# Antibody Fv variants against ferredoxin:thioredoxin reductase

A helical arginine marks this site on ferredoxin:thioredoxin reductase, where it meets loops from both chains of the starting antibody Fv.

Target sequence: MDAQELYEQLKKIQEARGYRFNADMSLTMPLMRSLLANRERYGYMACPCRLASGTFDSDRDIICPCEYRDADLDEFGSCFCGLYVTDEWNKNPELRTTVPERRPPEKLLAALGKK

Starting design: VH: EVQLVQSGAEVKKPGESLKISCKGSGYDFLAYSIGWVRQMPGKGLEWMGIIGIFLESLRYSPSFQGQVTISADKSITTAYLQWSSLKASDTAMYYCARADDDTHRYPFDLWGQGTLVTVSS VL: DIVMTQTPLSSPVTLGQPASISCRSSQSLEYSEGEYLLSWLQQRPGQPPRLLIYEASKRASGVPDRFSGSGAGTDFTLKISRVEAEDVGVYYCMQTVKEPYTFGGGTKVEIK

Folding the sequences together gives this model.
Amino acid sequence: MDAQELYEQLKKIQEARGYRFNADMSLTMPLMRSLLANRERYGYMACPCRLASGTFDSDRDIICPCEYRDADLDEFGSCFCGLYVTDEWNKNPELRTTVPERRPPEKLLAALGKK
Amino acid sequence: EVQLVQSGAEVKKPGESLKISCKGSGYDFLAYSIGWVRQMPGKGLEWMGIIGIFLESLRYSPSFQGQVTISADKSITTAYLQWSSLKASDTAMYYCARADDDTHRYPFDLWGQGTLVTVSS
Amino acid sequence: DIVMTQTPLSSPVTLGQPASISCRSSQSLEYSEGEYLLSWLQQRPGQPPRLLIYEASKRASGVPDRFSGSGAGTDFTLKISRVEAEDVGVYYCMQTVKEPYTFGGGTKVEIK
């Protein structure tokens, strides 16, 4: 499976659920490739913008789509990686803001203590 | 109708192979995982393992690692549980159950009807 | 592995009376702040399990409000406020906070 195939399949699933992808393919396609690299490395698509510990039990919250996606979409119009965004975010580049890390500090510290 | 339909009951002898199926319908099969649960006669429930359908990501309970093979065929929305060599101790009811994708936040909200496997010498 | 211990093993109950089932885990089932990955399943005679409660206290779709879950940490309870004839069966707690996922030994609810 390549990045274009992953994107098309995720788009089918996620858009049916009401989610939208970042329309900027210069950001979205590298994120798709990074998800595939993480899938090969860990056996699951860990968030490419976060440090994964490498175990399912420890990384469960950051498997894409991550547990923080909905809260970040509601508050900022974009998930942490910028992969998932609102329609308004896509239409209005001036609304883009940096999304702060919502992952609890103890989980961030656990990932640093691994490997 | 949202359902998991399993293959029919099996009567086998020790040493025979077996592959049982679990077909999902009425929902987006690729968006979920399928777990397998054993119930030995008169006993409780045991988690055997789970497959995330989209990426075919497999995780087994240590008690079942190397004892069974979990797989899926995305084109026909079907998950499988198989043995290469059955033992009499494999006699049990086997359920498939749907969970959310790889997060398992709302586990096993949909169950198949079960497949009774009887292995007798 | 997280060991799940249910009590009682059998709960004979008069029709229309409450039933209470306890589940204790060998480790905390807290996944994130205040969120416990503890589910309750009902298995009626001759039927597959059915999800009743997830995240300790949330009712699954189509589950009557006479079923309620509570608890935190390692101690959880399923309550049936008024037992009906259709509630006969075996109830299991299940944890999905850590693999391997594990079940309690079951509690049989029956009408006396």
């Amino acid at each position: 499976m390549d990045a274009q195939e992953l994107y098309e399949q995720l788009k089918k699933i996620q858009e049916a659920r009401g989610y939208r992808f970042n329309a900027d393919m210069s950001l979205t396609m590298p994120l798709m490739r990074s998800l595939l690299a993480n899938r090969e490395r860990y056996g699951y698509m860990a968030c490419p913008c976060r440090l994964a510990s490498g175990t399912f039990d420890s990384d469960r919250d950051i498997i894409c789509p991550c547990e923080y996606r909905d809260a970040d979409l509601d508050e900022f119009g974009s998930c942490f990686c910028g992969l998932y965004v609102t329609d308004e975010w896509n239409k209005n580049p001036e609304l883009r803001t940096t999304v702060p890390e919502r992952r609890p500090p103890e989980k961030l510290l656990a990932a640093l203590g691994k490997k | 109708e949202v359902q998991l339909v399993q293959s029919g009951a099996e009567v086998k002898k020790p040493g025979e192979s077996l592959k049982i199926s679990c077909k999902g319908s009425g929902y987006d099969f690729l968006a979920y995982s399928i777990g397998w649960v054993r119930q030995m006669p008169g006993k409780g429930l045991e988690w055997m393992g789970i497959i995330g359908i989209f990426l075919e990501s497999l995780r087994y309970s240590p008690s079942f690692q190397g004892q069974v093979t979990i797989s899926a065929d995305k084109s026909i929305t079907t998950a499988y549980l198989q043995w290469s060599s059955l033992k009499a101790s494999d006699t049990a009811m086997y359920y498939c159950a749907r969970a959310d994708d790889d997060t398992h936040r709302y586990p096993f909200d949909l169950w198949g009807q079960g497949t009774l496997v009887t292995v007798s010498s | 592995d997280i060991v799940m211990t249910q009590t009682p093993l059998s709960s004979p109950v008069t029709l229309g009376q409450p039933a209470s089932i306890s589940c204790r885990s060998s480790q905390s089932l807290e996944y994130s702040e205040g969120e416990y990955l503890l589910s309750w399943l009902q298995q009626r005679p001759g039927q597959p399990p059915r999800l009743l409660i997830y995240e300790a206290s949330k009712r699954a779709s189509g589950v009557p409000d006479r079923f309620s879950g509570s608890g935190a940490g390692t101690d959880f309870t399923l309550k049936i406020s008024r037992v009906e004839a259709e509630d006969v069966g075996v109830y299991y707690c299940m944890q999905t906070v850590k693999e391997p996922y594990t079940f309690g030994g079951g509690t049989k609810v029956e009408i006396k």

All structures and binding outcomes are computational estimates, and none has been measured. Binder residues are labelled heavy or light and numbered sequentially along each chain.

## Heavy p.Phe54Asn and heavy p.Arg105Ser

This candidate is predicted to be indistinguishable from the baseline, initially the starting design. In CDR-H2, heavy Phe54 covers target Leu6, Gln9, Leu10 and Ile13, whereas asparagine retains only Ile13. In CDR-H3, serine gives up the salt bridge to target Glu67. New contacts may compensate: heavy Lys74 hydrogen-bonds to target Gln9, and heavy His104 meets target Glu67. Neither edit is kept.

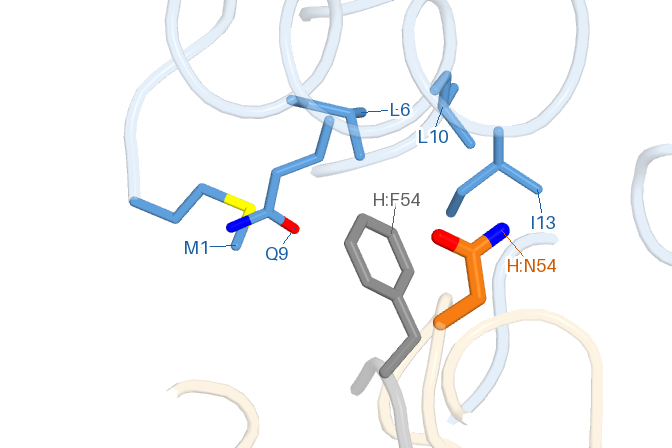
Heavy p.Phe54Asn, with the old side chain gray, the new one orange, and target Leu6, Gln9, Leu10 and Ile13 blue. The close-ups each come from a single predicted structure, whose polar contacts are dashed; a bond that most other predictions lack is treated as absent in the text.

## Heavy p.Arg105Asn and light p.Tyr101Arg

The computed effect on binding is neutral, and the baseline stands. The heavy edit removes the salt bridge to target Glu67, while light Arg101 in CDR-L3 brings a positive charge near target Arg60, which the tyrosine only brushes. Both changes look costly, so the contacts do not explain the tolerance.

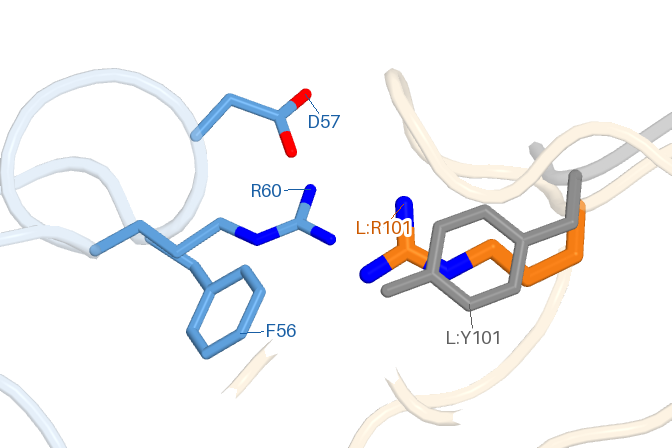
Light p.Tyr101Arg beside target Phe56, Asp57 and Arg60.

## Heavy p.Tyr32Thr and light p.Tyr101Phe

Built from the baseline, this variant is modelled as neither stronger nor weaker and is set aside. Heavy Tyr32 in CDR-H1 grazes target Arg17, and threonine makes no consistent contact. Light Phe101, like the tyrosine, only skims target Arg60. Such marginal contacts probably leave little to lose.

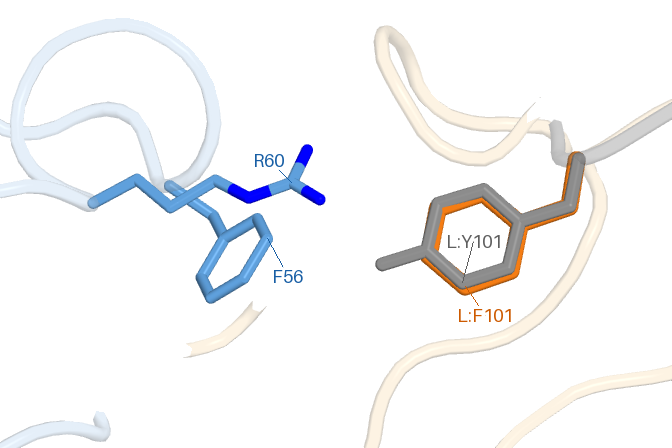
Light p.Tyr101Phe with target Phe56 and Arg60.

## Heavy p.Phe54Ser and light p.Glu99Val

Binding is predicted to be looser than the baseline's, and the edits are dropped. They remove the heavy ring lying against the target helix around Leu10 and the CDR-L3 glutamate resting on target Phe56. The candidate cannot be placed reliably on the target, so its contacts are unknown, and either edit could be responsible.

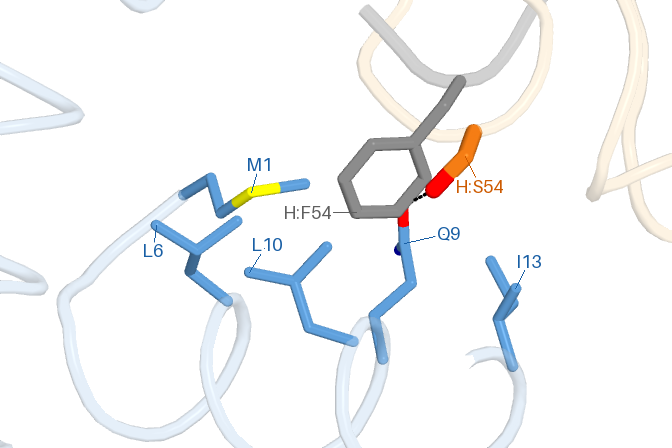
Heavy p.Phe54Ser near target Leu6, Gln9, Leu10 and Ile13.

## Heavy p.Leu58Ile and light p.Lys98Arg

The predicted effect is favorable for binding, and both edits enter the baseline. Heavy position 58 in CDR-H2 has no persistent target contact with either side chain, and light position 98 in CDR-L3 stays at the fringe of target Asp57 and Arg60. Elsewhere, heavy Asp102 gains a hydrogen bond to target Gln14. The benefit may be indirect and cannot be assigned to either edit.

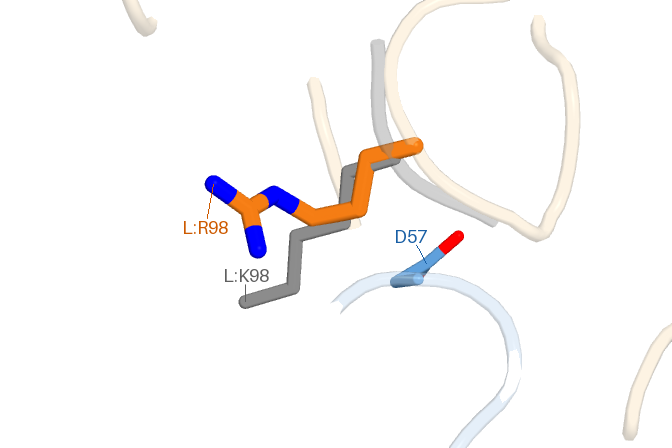
Light p.Lys98Arg beside target Asp57.

## Heavy p.Leu55Lys and heavy p.His104Leu

This variant is expected to be a far weaker binder than the baseline and is discarded. Heavy Leu55 in CDR-H2 lies against target Arg39 and Met45, its backbone hydrogen-bonded to Arg39. Heavy His104 in CDR-H3 contacts target Ile63 and bonds through its backbone to target Arg60. No dependable arrangement emerges after editing. Lysine near target Arg39 could be repelled, but its effect is not isolated.

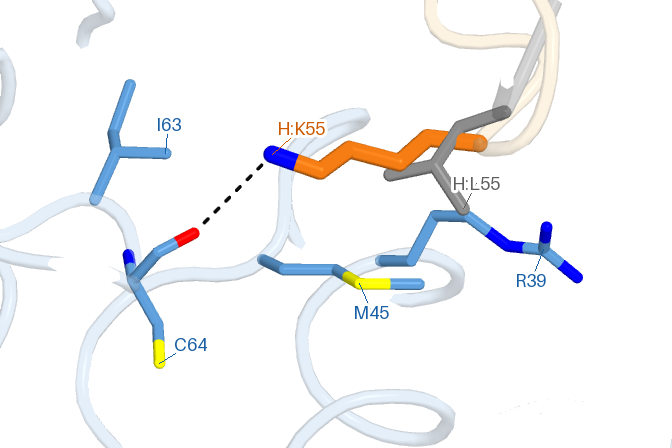
Heavy p.Leu55Lys with target Arg39, Met45, Ile63 and Cys64.

## Heavy p.Phe54Lys and heavy p.Tyr106Asp

The candidate is predicted to bind more tightly and becomes the baseline. Heavy Lys54 retains target Leu10 and Ile13, plausibly through its aliphatic stem. In CDR-H3, heavy Tyr106 sits against target Phe56 and Arg60, whereas aspartate scarcely reaches Arg60, although its charge may suit that neighbor. Heavy Leu30 and Leu55 gain contacts with target Gln9 and Met1, respectively. The separate contributions remain unresolved.

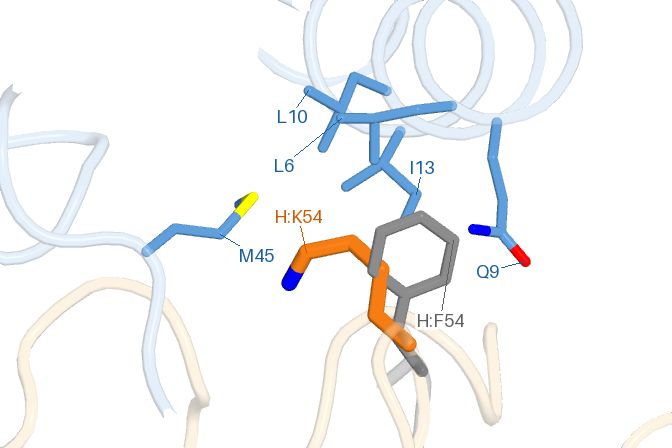
Heavy p.Phe54Lys among target Leu6, Gln9, Leu10, Ile13 and Met45.

## Heavy p.Lys54Leu

The computed effect favors binding, so leucine is carried forward. It rests on target Gln9 and Leu10, where lysine meets Leu10 and Ile13. Heavy Ser57 gains a hydrogen bond to the backbone of target Gly43, while heavy Leu30 leaves target Gln9. An uncharged side chain probably suits this largely hydrophobic helix face better.

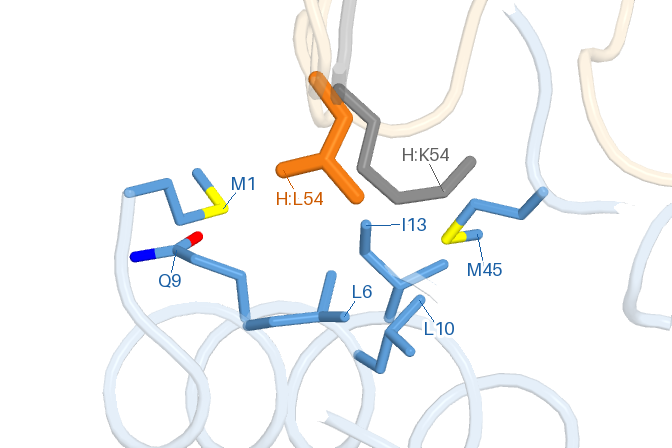
Heavy p.Lys54Leu with target Leu6, Gln9, Leu10 and Ile13.

## Heavy p.Ser57Asn and heavy p.His104Phe

Relative to the baseline, this variant is modelled as the weaker binder and is not retained. Heavy Asn57 in CDR-H2 loses the hydrogen bond to target Gly43. Heavy Phe104 loses the backbone bond to target Arg60 and the packing against target Ile63. Heavy Asp102 also gives up its bonds to target Gln14 and Arg69, suggesting wider disruption of the polar contacts.

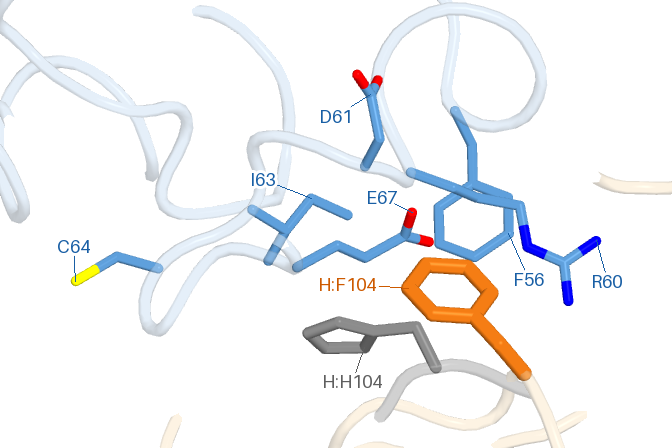
Heavy p.His104Phe near target Phe56, Arg60, Ile63 and Glu67.

## Heavy p.Arg59Trp

Predicted binding is far looser, leaving the baseline unchanged. Heavy Arg59 in CDR-H2 leans on target Phe56; tryptophan keeps that contact and adds target Gly43 and Tyr44. However, heavy Glu56 loses its backbone bond to target Arg39, and light Glu35 approaches the like-charged target Glu67. The bulky ring may shift the interface at a cost exceeding the added packing.

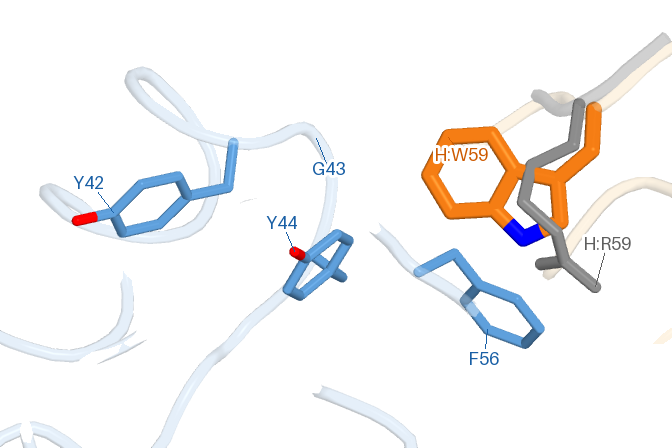
Heavy p.Arg59Trp beside target Tyr42, Gly43, Tyr44 and Phe56.

## Heavy p.Leu55Val

The modelled effect is favorable for binding, and valine joins the baseline. It preserves leucine's backbone hydrogen bond to target Arg39 and its packing against target Arg39 and Met45. A shorter, beta-branched side chain may fit more easily, but the unchanged contacts do not account for the gain.

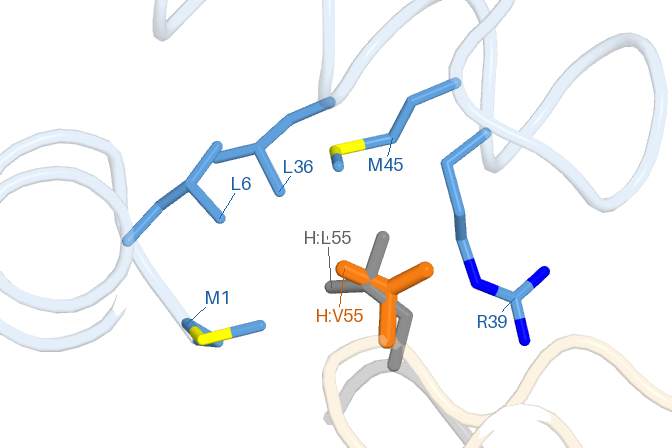
Heavy p.Leu55Val with target Leu36, Arg39 and Met45.

## Heavy p.His104Tyr and light p.Tyr31Asn

Made from the baseline, this variant is predicted to be much the weaker binder and is dropped. Heavy Tyr104 still contacts target Phe56 and Ile63 but lacks the backbone bond to target Arg60. In CDR-L1, light Tyr31 lies against target Arg60 and Glu67 and hydrogen-bonds to Glu67, which the shorter asparagine hardly reaches. The salt bridge from heavy Arg105 to target Glu67 also disappears. New contacts elsewhere apparently cannot offset these combined losses.

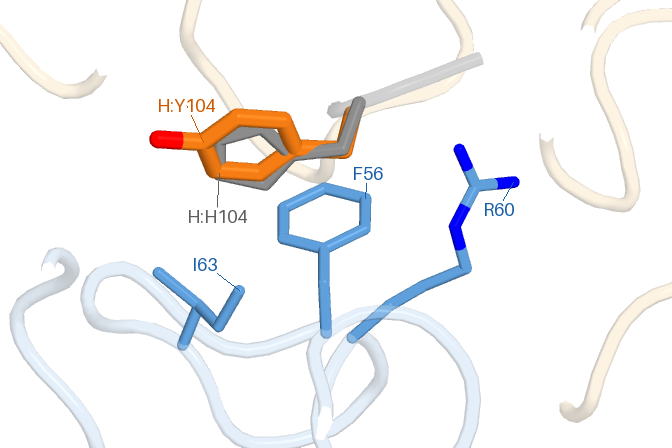
Heavy p.His104Tyr among target Phe56, Arg60 and Ile63.

## Heavy p.Ala31Trp

This candidate is expected to bind more loosely than the baseline, so alanine stays. Heavy Ala31 in CDR-H1 contacts target Ile13, and tryptophan extends to target Arg17 as well. No lost contact explains the result, although the large ring may crowd this helix.

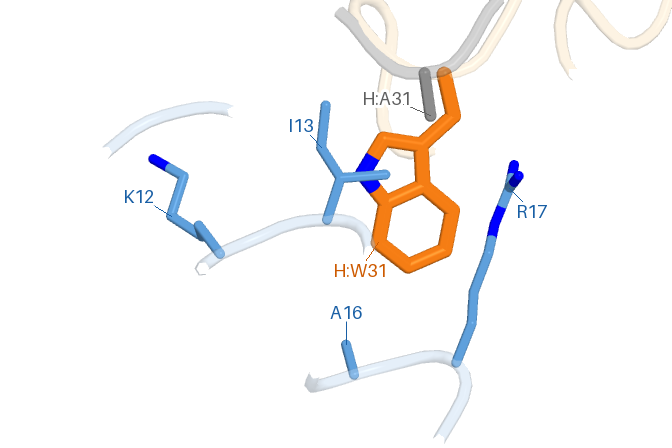
Heavy p.Ala31Trp beside target Lys12, Ile13, Ala16 and Arg17.

## Heavy p.Leu30Val

The predicted effect on binding is neutral, and leucine remains. In this baseline, heavy Leu30 of CDR-H1 rests on target Gln9, whereas valine only grazes target Gln9 and Ile13. Heavy Leu54 gains contact with target Leu6, which may balance the loss.

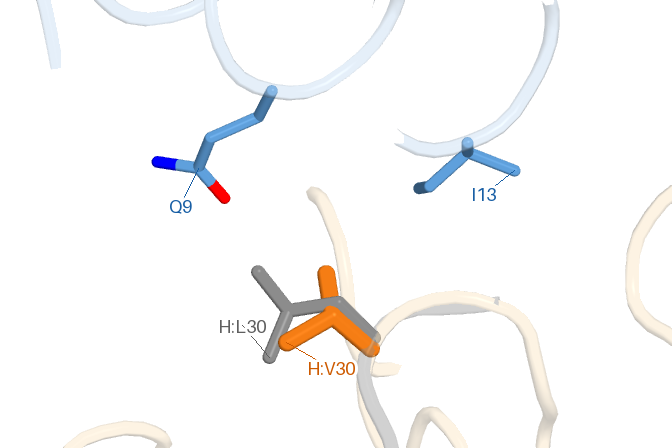
Heavy p.Leu30Val with target Gln9 and Ile13.

## The highest-ranked design

Final sequence: VH: EVQLVQSGAEVKKPGESLKISCKGSGYDFLAYSIGWVRQMPGKGLEWMGIIGILVESIRYSPSFQGQVTISADKSITTAYLQWSSLKASDTAMYYCARADDDTHRDPFDLWGQGTLVTVSS VL: DIVMTQTPLSSPVTLGQPASISCRSSQSLEYSEGEYLLSWLQQRPGQPPRLLIYEASKRASGVPDRFSGSGAGTDFTLKISRVEAEDVGVYYCMQTVREPYTFGGGTKVEIK

This design carries heavy p.Phe54Leu, p.Leu55Val, p.Leu58Ile and p.Tyr106Asp, together with light p.Lys98Arg. Its predicted binding is far better than that of the start, and its interface is modelled with confidence.

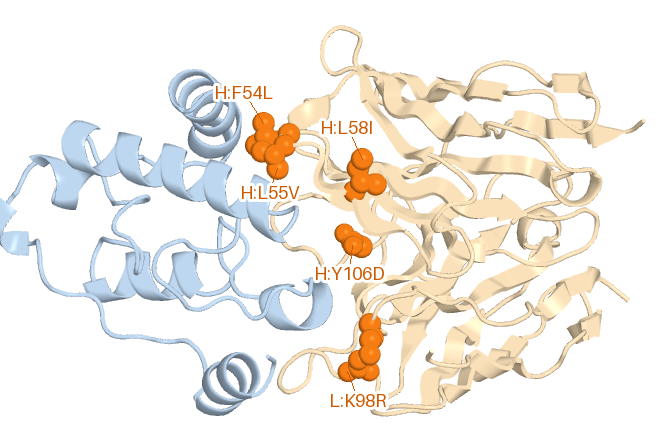
The final complex, with the target pale blue, the binder pale orange, and side chains differing from the start as orange spheres.

## What the predictions favor at this site

Against target Gln9, Leu10, Ile13 and Met45, the predictions favor moderately sized aliphatic side chains: leucine over lysine at heavy 54, and valine over leucine at heavy 55. Heavy Asp106, heavy Ile58 and light Arg98 accompany gains, but only in paired edits.

The polar interface centers on target Arg60, which bonds to the backbones of heavy His104, light Thr96 and light Val97, and to light Tyr101. Acidic heavy Asp100 and Asp102 pair with target Arg17, and the latter also with target Arg69. Light Tyr31 and heavy Arg105 engage target Glu67, although replacing that arginine is tolerated in the pairs examined.

The predictions support keeping heavy His104 and light Tyr31, with the caveat that neither is edited alone. They disfavor tryptophan in place of heavy Ala31 or Arg59, where touching more of the target comes with weaker computed binding.